# Side-chain swaps in an antibody Fv against a Thalassospira DUF2442 domain-containing protein

Target: MTGAAMKRLAGINATSKPFTLSLLWDSGFEQQVDLSGLIALSRHFAVFADDPDAFAKVGVINWGHGIAWENGLDYSVENLAPIADEQADVDGWRCQ

Starting Fv, with heavy and light chains each numbered sequentially: VH: QVQLQQSGAELVKPGASVKLSCKASGYTFTSDDMHWVKQRPGQGLEWIGEIDYRYGDTNYNQIFEGKATLTVDKSSTTAYLQLSSLTSEDSAVYYCARENQASGRFDYWGQGTSVTVSS VL: DIVMTQSPSSLTVTAGEKVTMTCKSSQSLLHKFNNNNPLTWYQQIPGQPPKLLIYWAKHRYSGVPDRFTGSGSGTDFTLTISSVQAEDLAVYYCQNYNPNTNTFGVGTKLELK

All structures and binding effects here are computed predictions, not measurements.

## 1. Heavy T28->N

Heavy T28, in CDR-H1, packs against and hydrogen-bonds to target E78. True or false: T28->N strengthens predicted binding.

Result: True, predicted binding improves, and this becomes the working design. Asparagine gives up E78 and only grazes target N62, so its contacts do not explain the gain.

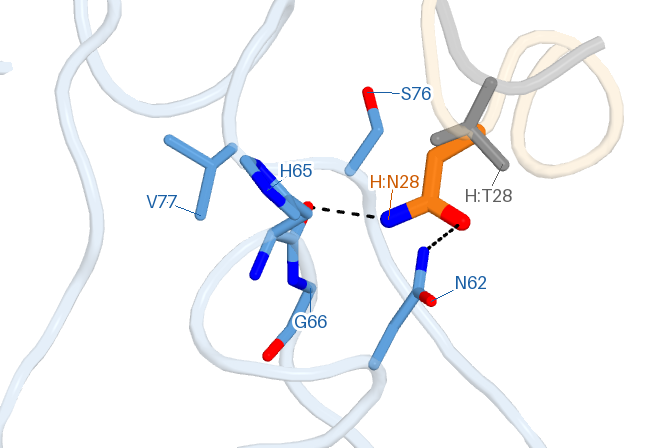
Heavy T28->N near target N62, S76 and V77, with the old binder laid onto the new pose (old side chain gray, new orange, target blue). In every panel, a dashed line is a polar contact in that particular model; some don't hold up in repeat predictions, and the text doesn't count them.

## 2. Heavy N28->Y and N100->M

Heavy N28 grazes target N62, while heavy N100, in CDR-H3, rests on target I83. Is the N28->Y, N100->M variant a weaker or stronger predicted partner?

Result: Far weaker, it appears, and it is dropped. Its pose is too uncertain to read contacts from, and neither enlarged side chain can be singled out.

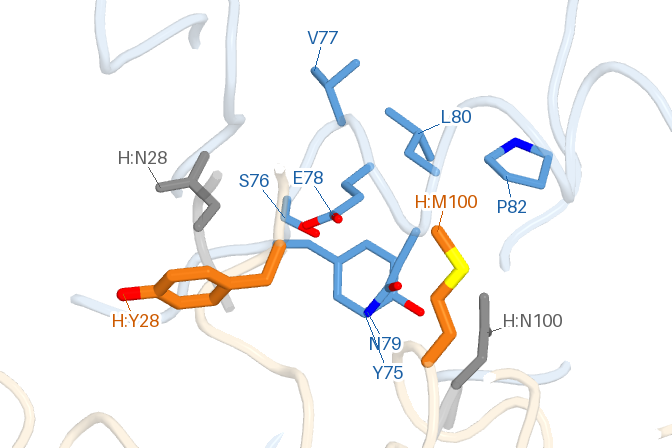
Heavy N28->Y and N100->M near target Y75, E78 and N79, laid onto the earlier design's pose.

## 3. Light F33->I

Light F33, in CDR-L1, lies against target F19, S36, I39, A40 and A49. True or false: F33->I changes predicted binding very little.

Result: False; predicted binding improves, and the swap is kept. Isoleucine touches the same residues, and light H31 gains a hydrogen bond to the target A40 backbone. A branched aliphatic chain may fit this largely nonpolar patch better than a flat ring.

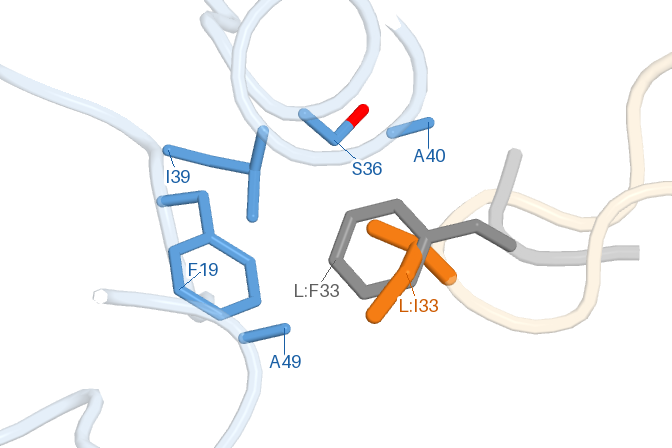
Light F33->I among target F19, S36, I39, A40 and A49.

## 4. Light P99->R

Light P99, in CDR-L3, sits against target L41 and R43. Would P99->R strengthen the modelled grip?

Result: No, predicted binding stays roughly level, and proline remains. Arginine finds no lasting contact, suggesting that proline's packing contributes little.

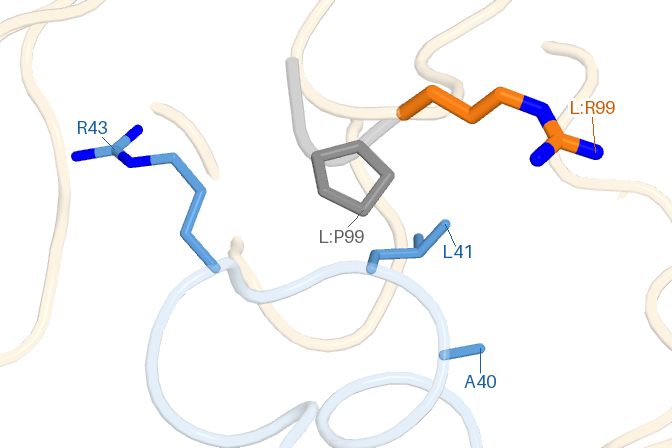
Light P99->R near target A40, L41 and R43.

## 5. Light R60->P and Y97->R

Light R60, in CDR-L2, touches target W93; light Y97, in CDR-L3, touches target L41. Does the R60->P, Y97->R variant retain, exceed or fall short of the working design's predicted binding?

Result: It retains it, and is set aside. Proline leaves W93, although light W56 now packs there, perhaps compensating. Arginine keeps L41 but brings positive charge near target R43.

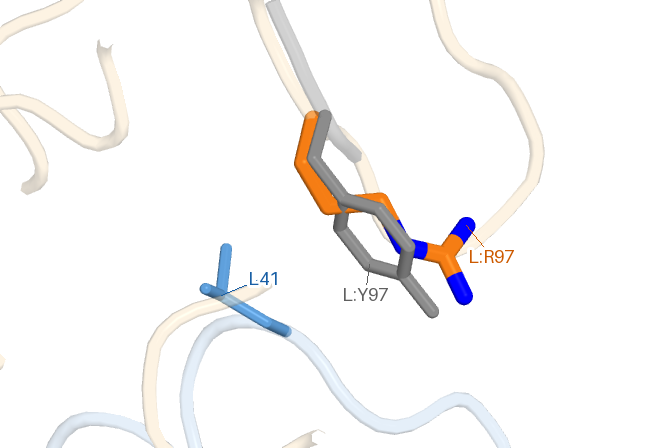
Light Y97->R beside target L41.

## 6. Heavy S31->H and D32->L

In CDR-H1, heavy S31 hydrogen-bonds to target S76 and N79, and heavy D32 to N79. True or false: S31->H with D32->L strengthens predicted binding.

Result: False; it is essentially unchanged, and neither swap is kept. Histidine hydrogen-bonds to target D74 and packs against D74 and Y75, while leucine rests on N79. The new contacts may simply offset the lost ones.

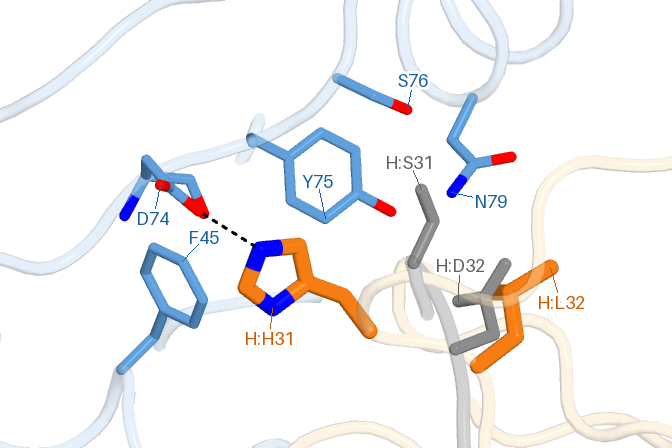
Heavy S31->H and D32->L near target D74, Y75, S76 and N79.

## 7. Light Y97->H

Light Y97 leans on target L41. Is the Y97->H variant a weaker or stronger predicted partner?

Result: Apparently neither, so tyrosine stays. Histidine also reaches L41, as arginine did, suggesting that various sizeable side chains can cover this leucine.

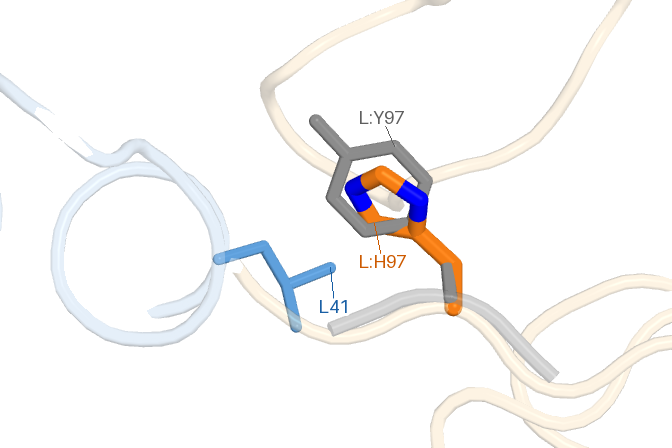
Light Y97->H beside target L41.

## 8. Light I33->Y

Light I33 contacts target F19, S36, I39, A40 and A49. True or false: I33->Y changes predicted binding very little.

Result: False; predicted binding deteriorates sharply, and isoleucine stays. Tyrosine hydrogen-bonds to target D50 and the A49 backbone but loses S36, I39 and A40, and light H31 loses its bond to A40. The long, polar-tipped ring probably cannot seat as snugly.

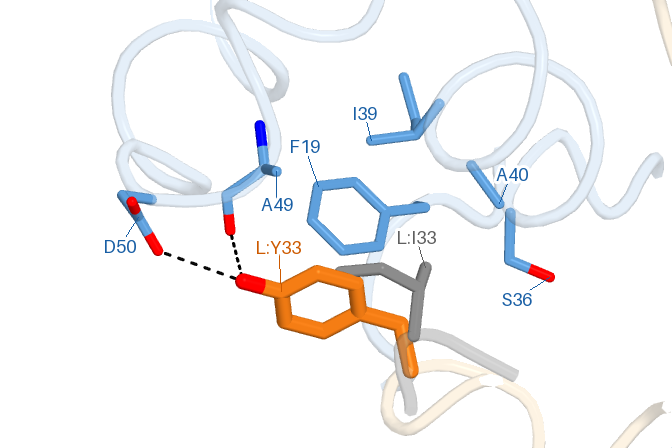
Light I33->Y near target F19, I39, A40, A49 and D50.

## 9. Light K58->V and H59->L

In CDR-L2, light K58 brushes target W93, and light H59 lies against target V90 and W93. Would K58->V with H59->L strengthen the modelled grip?

Result: No, predicted binding holds about steady, and the pair is dropped. Valine makes no lasting contact, while leucine keeps both of histidine's partners. These nonpolar residues seem to need covering more than a particular ring.

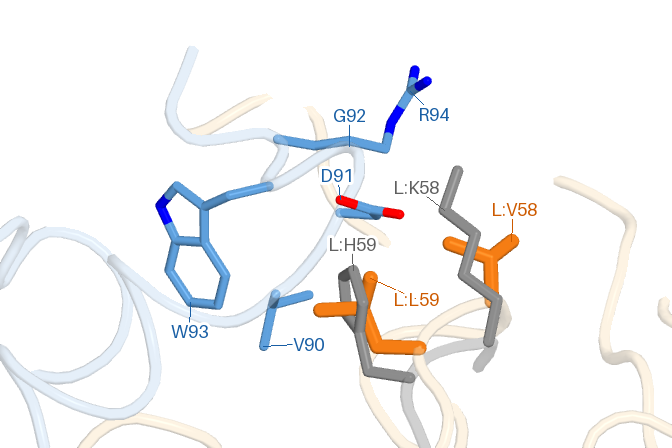
Light K58->V and H59->L near target V90 and W93.

## 10. Light N34->L

Light N34, in CDR-L1, lightly touches target S36 and G37. Does N34->L retain, exceed or fall short of the working design's predicted binding?

Result: It falls short and is discarded. Leucine packs against target S36, A40 and L41, but light H31 again loses its bond to the A40 backbone. The added nonpolar bulk may disturb how the loop sits.

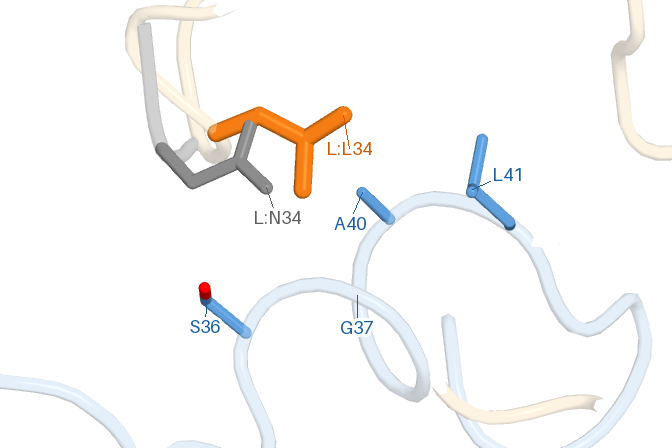
Light N34->L near target S36, G37, A40 and L41.

## 11. Heavy R54->K and light N36->K

Heavy R54, in CDR-H2, only skims target D74; light N36, in CDR-L1, has no consistent partner. True or false: R54->K with N36->K strengthens predicted binding.

Result: True, predicted binding improves, and both swaps enter the working design. Heavy K54 forms a salt bridge with D74, and light K36 lies against target W93, whose aromatic ring suits a long cationic chain. Either or both could be responsible.

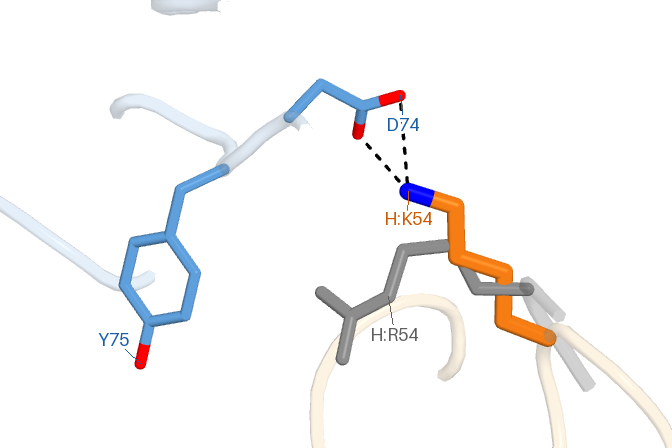
Heavy R54->K near target D74 and Y75.

## 12. Heavy S103->A and light I33->V

Heavy S103, in CDR-H3, grazes target L41, and light I33 fills the patch around target F19. Is the S103->A, I33->V variant a weaker or stronger predicted partner?

Result: Weaker, it appears, so it is dropped. Alanine has no lasting contact, and valine keeps target F19, I39 and A40 but loses S36 and A49. Valine may underfill the patch, though neither swap is tried alone.

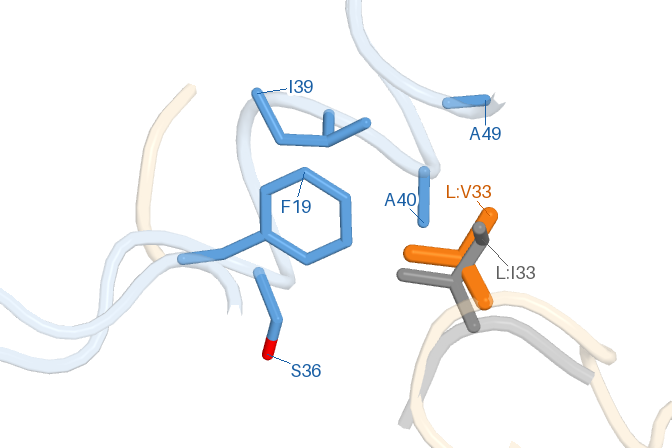
Light I33->V among target F19, S36, I39, A40 and A49.

## 13. Light K36->I and H59->V

Light K36 and H59 both press on target W93, and H59 also meets target V90. True or false: K36->I with H59->V changes predicted binding very little.

Result: False; predicted binding deteriorates greatly, and both are discarded. Isoleucine merely brushes target A40, and valine keeps only V90. Since leucine at light 59 reached W93 and was tolerated, losing both tryptophan contacts is a likely cause.

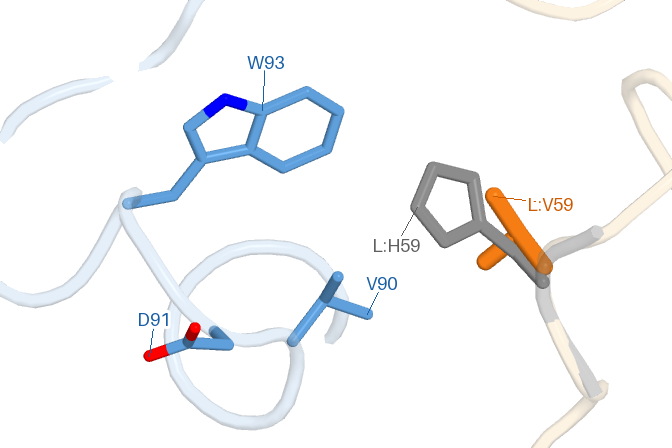
Light H59->V near target V90, D91 and W93.

## 14. Heavy S31->H

Heavy S31 now touches target Y75 and hydrogen-bonds to target N79. Would S31->H alone strengthen the modelled grip?

Result: No, predicted binding stays about where it was, and serine remains. Histidine packs against target Y75 and S76 without the N79 bond, which therefore seems replaceable.

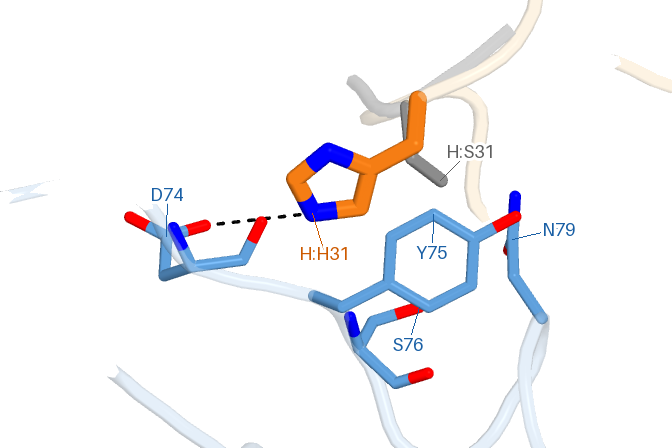
Heavy S31->H near target D74, Y75, S76 and N79.

## 15. Heavy S31->H and light P99->R

Heavy S31 contacts target Y75 and N79; light P99 rests on target L41. Does S31->H with P99->R retain, exceed or fall short of the working design's predicted binding?

Result: It retains it, and is not adopted. Histidine touches target S76 and N79. Arginine now hydrogen-bonds to the target I39 and A40 backbones and packs against L41, S42, R43 and A46. The contacts do not explain why this brings no gain.

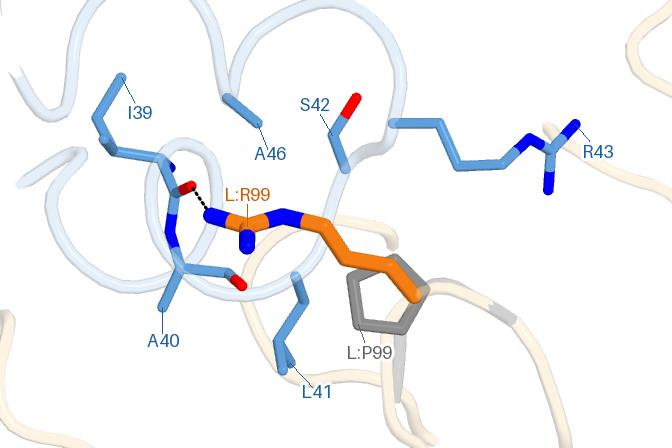
Light P99->R near target I39, A40, L41, S42, R43 and A46.

## 16. Light Y55->W

Light Y55, a framework residue, packs against and hydrogen-bonds to target E86. True or false: Y55->W strengthens predicted binding.

Result: False; predicted binding weakens, and tyrosine stays. Tryptophan touches target E86 and W93 but loses the hydrogen bond. Tyrosine's hydroxyl probably serves the carboxylate better than extra ring surface does.

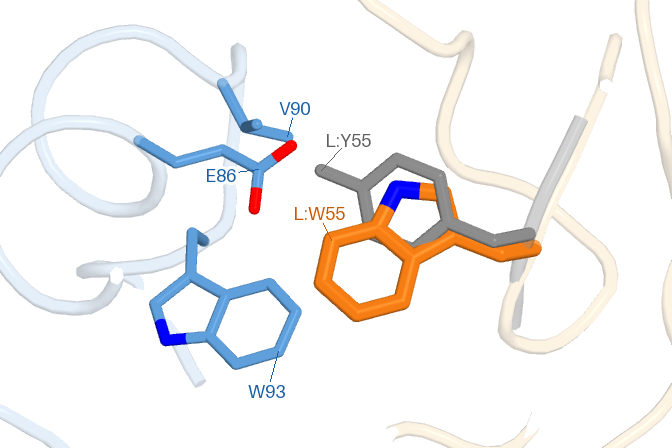
Light Y55->W near target E86, V90 and W93.

## 17. Light Y61->H

Light Y61, beside CDR-L2's other contacts, just reaches target E86. Is the Y61->H variant a weaker or stronger predicted partner?

Result: Weaker, it appears, and it is dropped. Histidine touches E86 just as faintly, so the contacts leave the loss unexplained.

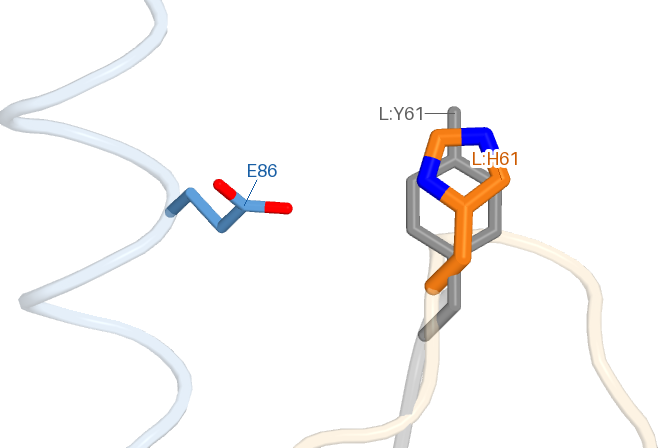
Light Y61->H near target E86.

## What this target wants

The best design is variant 11, carrying heavy T28->N and R54->K with light F33->I and N36->K. It has a confidently modelled interface and is predicted to bind far better than the start.

Final sequence: VH: QVQLQQSGAELVKPGASVKLSCKASGYNFTSDDMHWVKQRPGQGLEWIGEIDYKYGDTNYNQIFEGKATLTVDKSSTTAYLQLSSLTSEDSAVYYCARENQASGRFDYWGQGTSVTVSS VL: DIVMTQSPSSLTVTAGEKVTMTCKSSQSLLHKINNKNPLTWYQQIPGQPPKLLIYWAKHRYSGVPDRFTGSGSGTDFTLTISSVQAEDLAVYYCQNYNPNTNTFGVGTKLELK

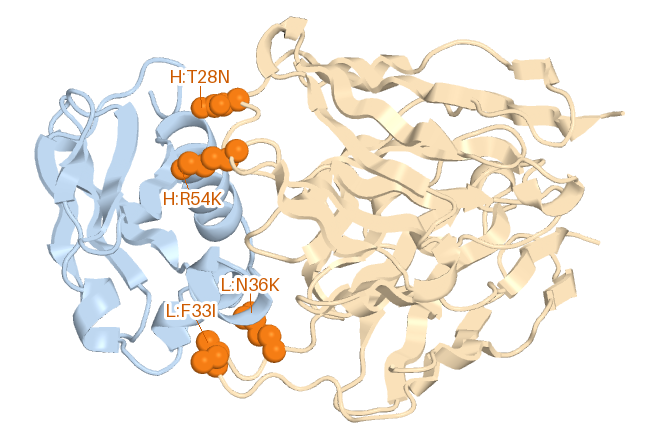
The final complex, target pale blue and binder pale orange, with side chains that differ from the start as orange spheres.

The predictions favor a medium-sized aliphatic residue at light 33 for the target patch of F19, I39, A40 and A49, with light H31 bonded to the A40 backbone and asparagine at light 34. They favor side chains long enough to reach target W93, such as lysine at light 36 and histidine or leucine at light 59, alongside light W56.

Target acids pair with donors and positive charges: D74 with heavy K54, and E86 with light Y55 and heavy R105. Heavy E50 forms a salt bridge with target R43, and heavy D52 and D57 hydrogen-bond to target H44, though these acids and R105 are never swapped. Asparagine is favored at heavy 28, where it rests on target E78 in the final model. Heavy 31 and light 97 and 99 appear tolerant.

The predictions disfavor tyrosine at light 33, leucine at light 34, tryptophan at light 55, histidine at light 61, uncovering target W93, and the swap pairs of variants 2 and 12. Extra contacts alone do not reliably improve predicted binding.